Interviewer: The target is ATP synthase subunit F from Bacillota: MKSLIISRSMDILTWLRLAGVEGFFCRNSDELKRNFKNCKDDETLGIIILTESDFKEIEEDVIKVKLSKKLPLVVTIPDKGGLKDKDFILKYVKESVGVKIS

The starting nanobody, numbered sequentially along its chain, is: QLQLVESGGGLVQPGGSLRLSCEASGFTVSNYYNGWYRQAPGKQRELVAFIYISGSTIYADSVKGRFTISRDNAKNTVYLQMNSLRPEDTAIYYCATYGPPGPIFAELEEYWGKGTPVTVSS

Backbone model:
Amino acid sequence: MKSLIISRSMDILTWLRLAGVEGFFCRNSDELKRNFKNCKDDETLGIIILTESDFKEIEEDVIKVKLSKKLPLVVTIPDKGGLKDKDFILKYVKESVGVKIS
Amino acid sequence: QLQLVESGGGLVQPGGSLRLSCEASGFTVSNYYNGWYRQAPGKQRELVAFIYISGSTIYADSVKGRFTISRDNAKNTVYLQMNSLRPEDTAIYYCATYGPPGPIFAELEEYWGKGTPVTVSS
Repeated sequence: MKSLIISRSMDILTWLRLAGVEGFFCRNSDELKRNFKNCKDDETLGIIILTESDFKEIEEDVIKVKLSKKLPLVVTIPDKGGLKDKDFILKYVKESVGVKIS
Repeated sequence: QLQLVESGGGLVQPGGSLRLSCEASGFTVSNYYNGWYRQAPGKQRELVAFIYISGSTIYADSVKGRFTISRDNAKNTVYLQMNSLRPEDTAIYYCATYGPPGPIFAELEEYWGKGTPVTVSS
């Protein structure tokens, strides 16, 4: 299974792509919501990563998925400050779903 | 320790009203997501009403317009106002609370009450 970040933030996408995490850039809230709804039902995904800001924007849809306790897991990470600890975020994702990052 | 205690259940006639209360201790209800669930005999537990940290609410289709979820921060209590009750609303009603365990998380921590029975019959 693989991990995917969906975000309106190109900065966080760039950070995670450098660490081998595939991402989709969303231009606005409508694209964010649409991409999330498509990805939550994607059987190839183990993890969807959202920033705190993106999570809050589509909170209702995300909370429904988190409460379902089904894969994919939706991992919420901090905005700007969390990027200083990208190794920790990658380790957390790796340990939680068994995603291998080279 | 975090605890939830439901009250306000009982026997009521069709068309009647009840207000369920869920008193929380060990945390502040407005900092969490809160929900009411119900389980009728032989059926799976189902969501009845949910209130987000933002204050937004959602309801099961079967109870829309009849039930209202709310919070009273001074009493640290979540309510379910149930109006126009029907026999099919008969169930054990459970209060649930969900919150993030930290700044990086996949799953919400969840807490449940023991339930309060509601019977709607003539």

Designer: Every structure and binding outcome here is a computational prediction, and none comes from an assay.

Interviewer: The first candidate puts I104R in the binder's CDR3. How does it fare?

Designer: It is expected to hurt. The isoleucine rests against a hydrophobic patch formed by target I77, P78, F88, I89 and Y92. With arginine, no reliable binding arrangement emerges, plausibly because a long, charged side chain suits that patch poorly. The starting design remains the incumbent.

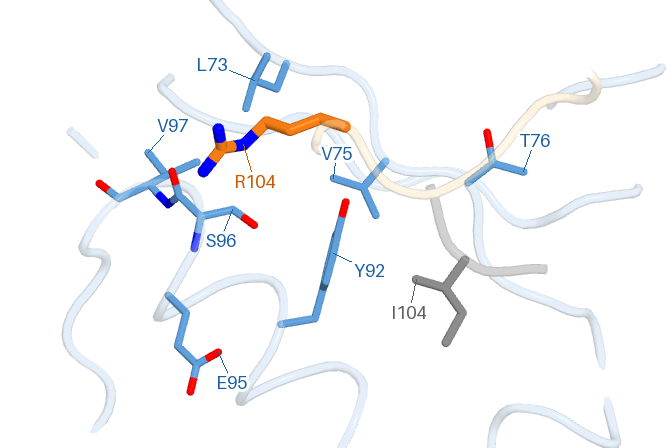
I104R is overlaid on the earlier pose, with the old side chain gray, the new one orange, and target residues including V75, T76 and Y92 blue. Only one of the repeated predictions is pictured each time, with dashes for its possible hydrogen bonds; the text goes by what most predictions agree on, which may be fewer bonds.

Interviewer: What about E110D, further along CDR3?

Designer: That is expected to hurt too. Binder E110 forms a salt bridge with target K69, while the aspartate candidate cannot be placed with confidence. The charge is unchanged, so the shorter side chain may lack the reach.

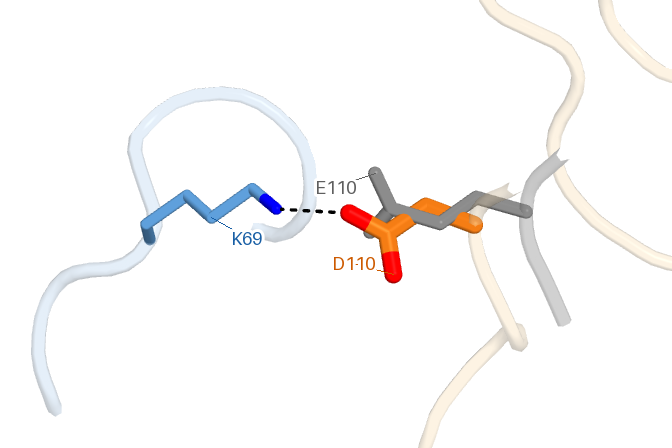
E110D is shown with target K69.

Interviewer: And I104D?

Designer: The substitution is expected to hurt, so isoleucine stays. The modelled complex is uncertain, leaving no new contacts to interpret. Since both charges fare poorly here, the patch around target F88 and Y92 probably prefers a nonpolar partner.

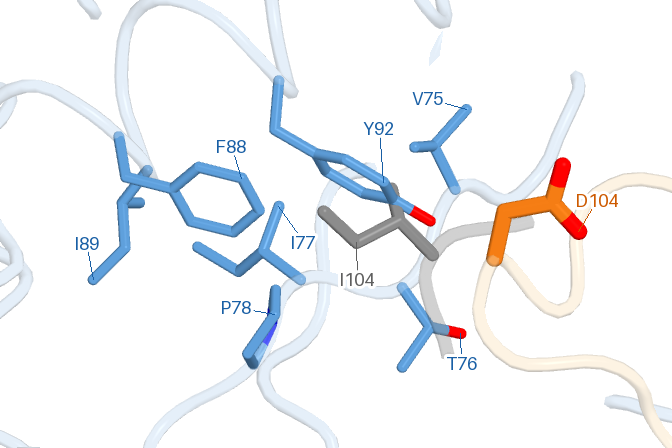
I104D appears beside target I77, P78, F88, I89 and Y92.

Interviewer: What happens with I104L and F105Q together?

Designer: The pair is expected to help and becomes the incumbent. Binder L104 lies against target F88 and Y92 and takes over the backbone-to-backbone hydrogen bond with target T76 from F105. Where that phenylalanine leaned on target K66 and T76, Q105 makes a backbone hydrogen bond to K66. Binder P101 and L108 also gain contact with target F55 and I63, respectively. The loop seems to settle differently, though neither substitution can take the credit alone.

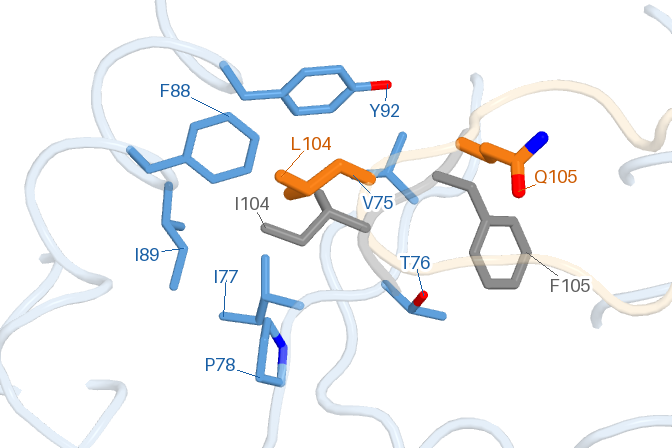
The I104L and F105Q candidate is shown near target T76, I77, F88 and Y92.

Interviewer: How does I58D in CDR2 compare?

Designer: It is expected to help, and it is carried forward. The isoleucine has no lasting contact with the target, whereas aspartate forms a salt bridge with K64 on a target helix. The likely benefit is that an idle position now complements a nearby charge.

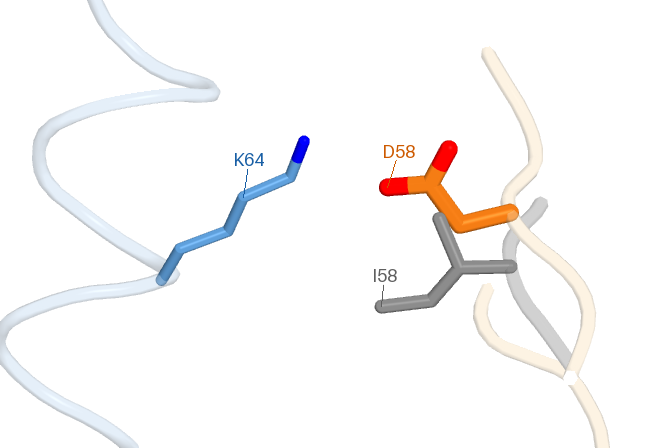
I58D is shown with target K64.

Interviewer: What does E110Q do?

Designer: This one is expected to hurt. The salt bridge to target K69 fades to a glancing contact, although binder L104 gains contact with target I89. Glutamine keeps the length without the charge, and aspartate keeps the charge without the length, so the position appears to need both. Glutamate stays.

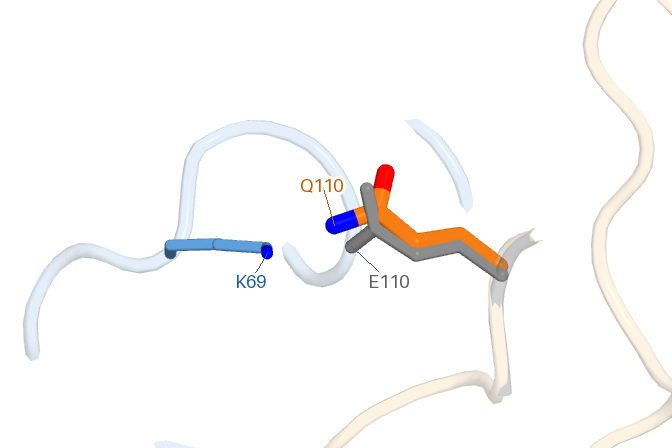
E110Q appears alongside target K69.

Interviewer: Suppose L104I restores the original residue there?

Designer: Going back is expected to hurt, so leucine is retained. Both residues make the backbone hydrogen bond with target T76 and touch F88 and Y92, but isoleucine lacks the contact with target I77 that leucine has in the incumbent. This isolates a preference for leucine in the current loop, perhaps because branching next to the backbone fits less well.

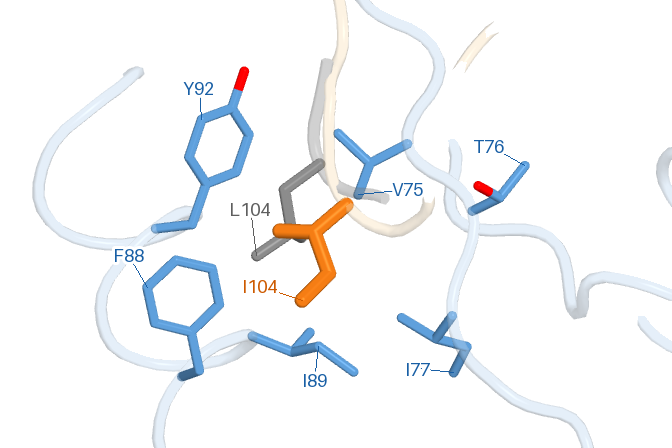
L104I is shown among target T76, I77, F88 and Y92.

Interviewer: What about Y52R in CDR2 with Y98R in CDR3?

Designer: Together they are expected to hurt badly, and both tyrosines stay. Binder Y52 lies against target E60 and I63, and binder Y98 against target L67. With the arginines, no dependable complex is predicted. Replacing rings with charges over the helix's nonpolar residues may be the problem, but the two effects cannot be separated.

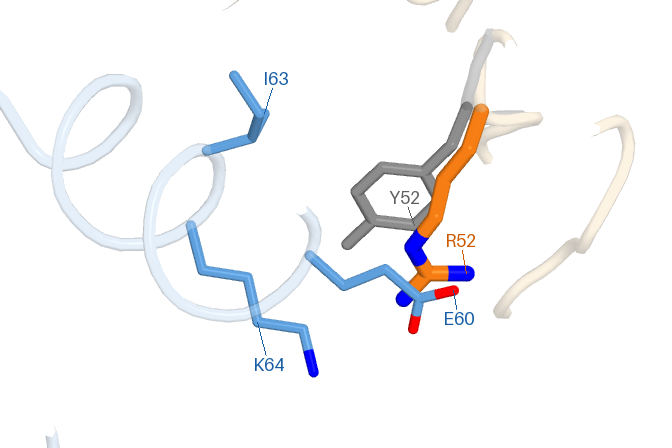
Y52R is overlaid on the earlier pose beside target E60, I63 and K64.

Interviewer: And P101S combined with L104V?

Designer: That candidate is expected to hurt greatly and is dropped. Binder P101 sits against target F55 and K66, while serine holds no stable contact. Valine gives up leucine's backbone bond to target T76 and its contacts with I77, F88 and Y92, meeting target S96 instead. Both substitutions shed nonpolar contact, so either could be responsible.

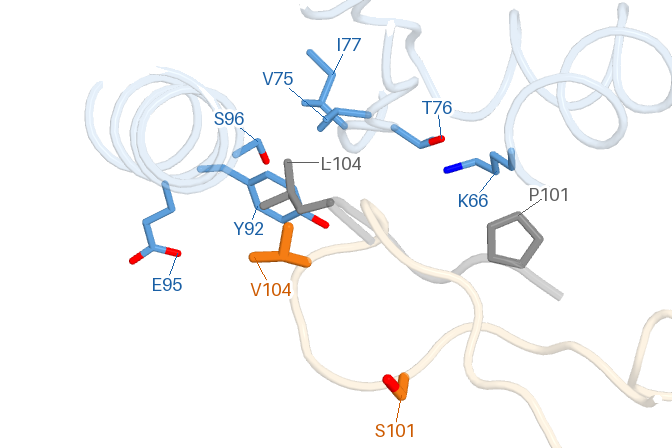
The L104V and P101S candidate is shown with target K66, T76, Y92 and S96.

Interviewer: How does Y52N do by itself?

Designer: It is expected to hurt severely. Asparagine still meets target E60 but loses I63, and added contact between binder D58 and target K64 does not compensate. This suggests that the tyrosine ring matters for covering I63, which a small polar side chain cannot do. The binder keeps Y52.

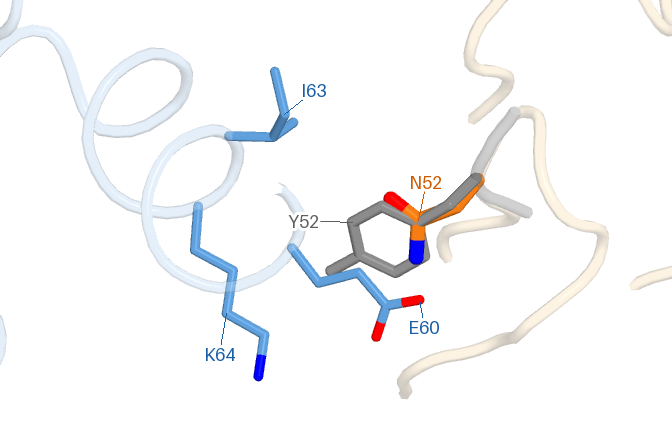
Y52N appears with target E60, I63 and K64.

Interviewer: What comes of Y32R, S54R and E107R, one in each CDR?

Designer: The trio is expected to help, making it the new incumbent. Binder S54 only grazes target E60, whereas R54 forms a salt bridge with target E59. Position 32 has no persistent contact before or after, and position 107 goes from none to brushing target I101 and S102. The salt bridge is the most visible explanation, but this candidate does not isolate it.

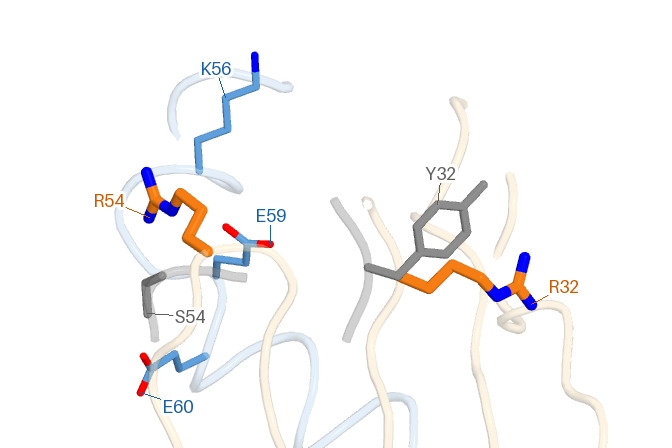
S54R and Y32R are shown with target K56, E59 and E60.

Interviewer: What if R54S, D58Y and Q105F come together?

Designer: They are expected to hurt a great deal, and none is kept. Serine retains a hydrogen bond to target E59 but loses the salt bridge. Tyrosine removes binder D58's closeness to the like-charged target E60, yet also loses the bridge to K64 and finds no steady partner. Position 105 keeps its backbone bond to target K66, and binder Y52 gains contact with target E59. The lost charge pairs are a plausible cause.

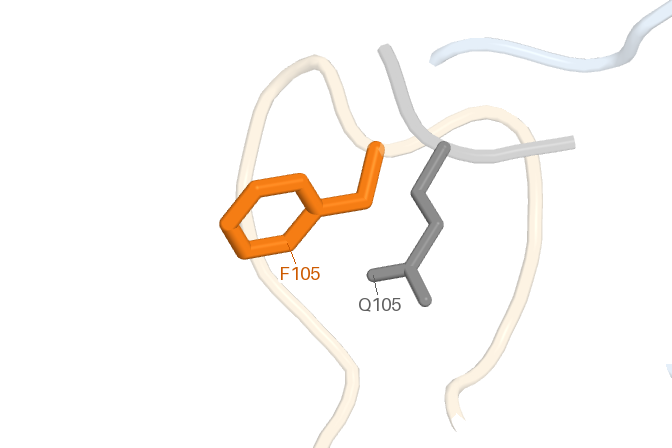
Q105F is shown with no target residue close enough to draw.

Interviewer: How about F50V with Q105M?

Designer: This pair is expected to hurt substantially, leaving the incumbent in place. Binder F50 in CDR2 spans target I63 and L67, while the smaller valine reaches only L67. Methionine loses the backbone bond to target K66 and merely skims K66 and V74, and binder A106 loses target L73. New contacts from binder Y37, D58 and Y98 apparently cannot offset these losses, whose individual costs are unclear.

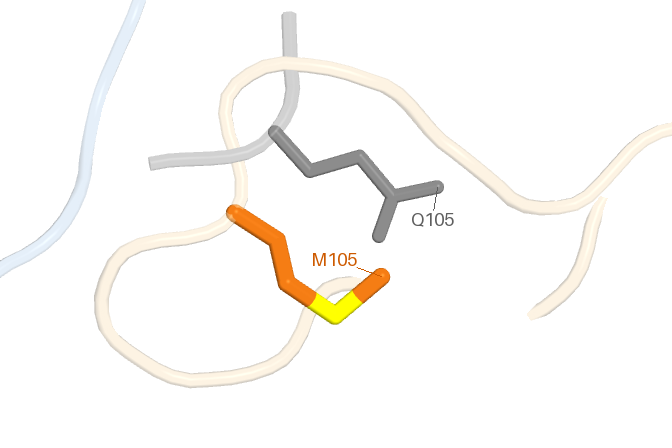
Q105M appears without any target residue in drawing range.

Interviewer: And F50Y with L108I?

Designer: Although chemically conservative, they are expected to hurt sharply and are set aside. Tyrosine keeps target L67 but loses I63. Binder position 108 trades target I63 and K66 for L67. Binder Y52 gains target K64, and binder P103 gains target E52 and P78, but both substituted positions let go of I63, which may matter more.

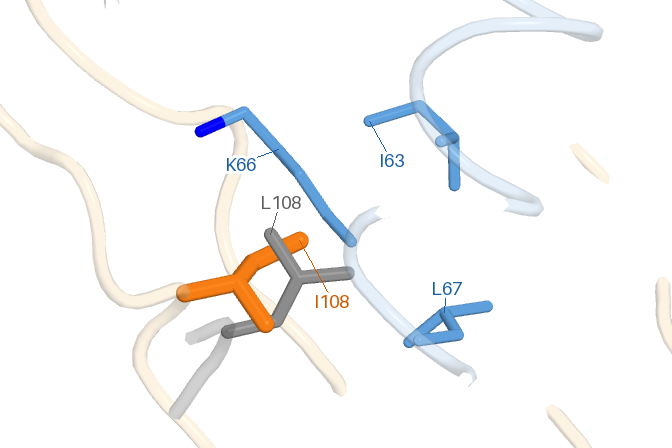
L108I is shown beside target I63, K66 and L67.

Interviewer: What is the prediction for Y33R, G102Y and P103Y?

Designer: The combination is expected to hurt, so it is not adopted. In CDR1, binder Y33 hydrogen-bonds to target E59 and rests against E59 and I63; arginine makes a salt bridge to E59 and still meets I63. Position 102 stays in faint contact with target T76. Position 103 goes from marginal contact to hydrogen-bonding with target E52 and lying along E52, T76, I77 and P78. These apparent gains do not explain the outcome.

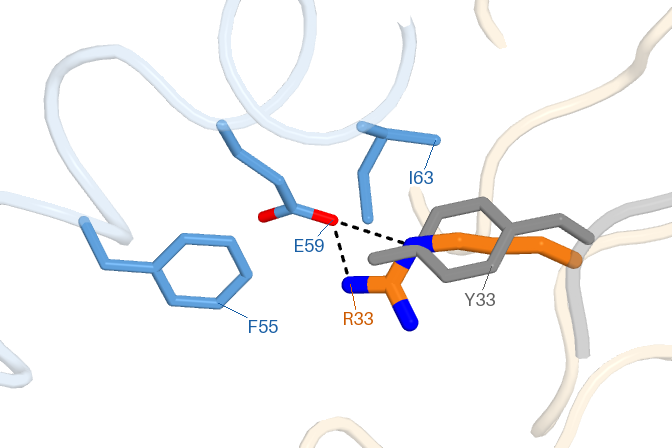
Y33R is shown with target F55, E59 and I63.

Interviewer: What does Y33I do alone?

Designer: It is expected to hurt heavily, and tyrosine stays. Isoleucine still touches target I63 but loses the hydrogen bond and packing with E59, while binder F50 also slips off I63. Tyrosine probably suits this spot because it offers both a broad nonpolar ring and a hydrogen-bonding tip.

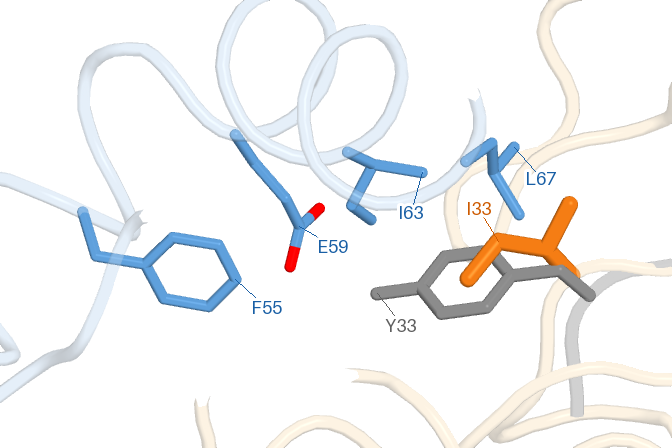
Y33I appears near target F55, E59, I63 and L67.

Interviewer: And G99P in CDR3?

Designer: It is expected to help and joins the incumbent. Neither glycine nor proline makes sustained contact with the target, but binder Y52 gains contact with target K64, and binder L108 with target L67. Proline restricts the backbone, so it may act indirectly by holding the loop in a suitable shape.

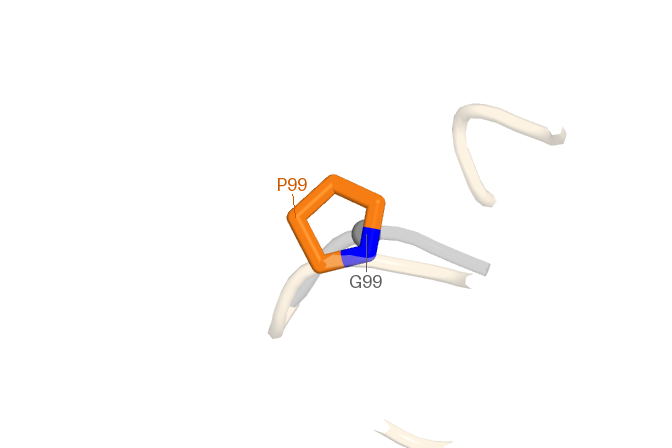
G99P is shown with no target residue near enough to include.

Interviewer: Which design comes out best overall?

Designer: The one carrying Y32R, S54R, I58D, G99P, I104L, F105Q and E107R. It is predicted to bind far better than the start, and its interface is modelled with confidence. Its sequence is: QLQLVESGGGLVQPGGSLRLSCEASGFTVSNRYNGWYRQAPGKQRELVAFIYIRGSTDYADSVKGRFTISRDNAKNTVYLQMNSLRPEDTAIYYCATYPPPGPLQARLEEYWGKGTPVTVSS

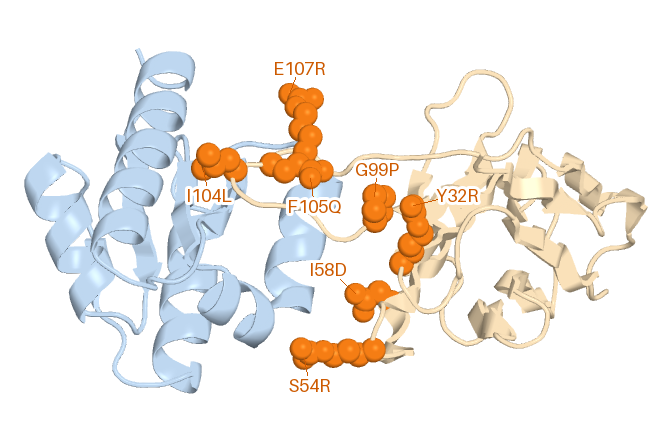
The whole final complex shows the target in pale blue and the binder in pale orange, with side chains that differ from the start as orange spheres.

Interviewer: So what does this target want from a binder?

Designer: The predictions favor broad nonpolar coverage of the target helix around I63 and L67, supplied by binder Y33, F50, Y52 and Y98 along with P101 and L108. Single substitutions support tyrosine at 33 and 52; the evidence for the others comes from combinations.

Around that core, they favor complementary charges: binder D58 opposite target K64, binder E110 opposite target K69 and, less certainly, binder R54 opposite target E59. In CDR3, they favor proline at 99 and leucine at 104 beside target Y92, in a loop whose backbone hydrogen-bonds to target T76 and K66.

They disfavor charge at binder position 104, shortening or neutralizing E110, and shrinking the aromatic residues over target I63. Even a conservative substitution deserves caution if it pulls the binder away from that isoleucine.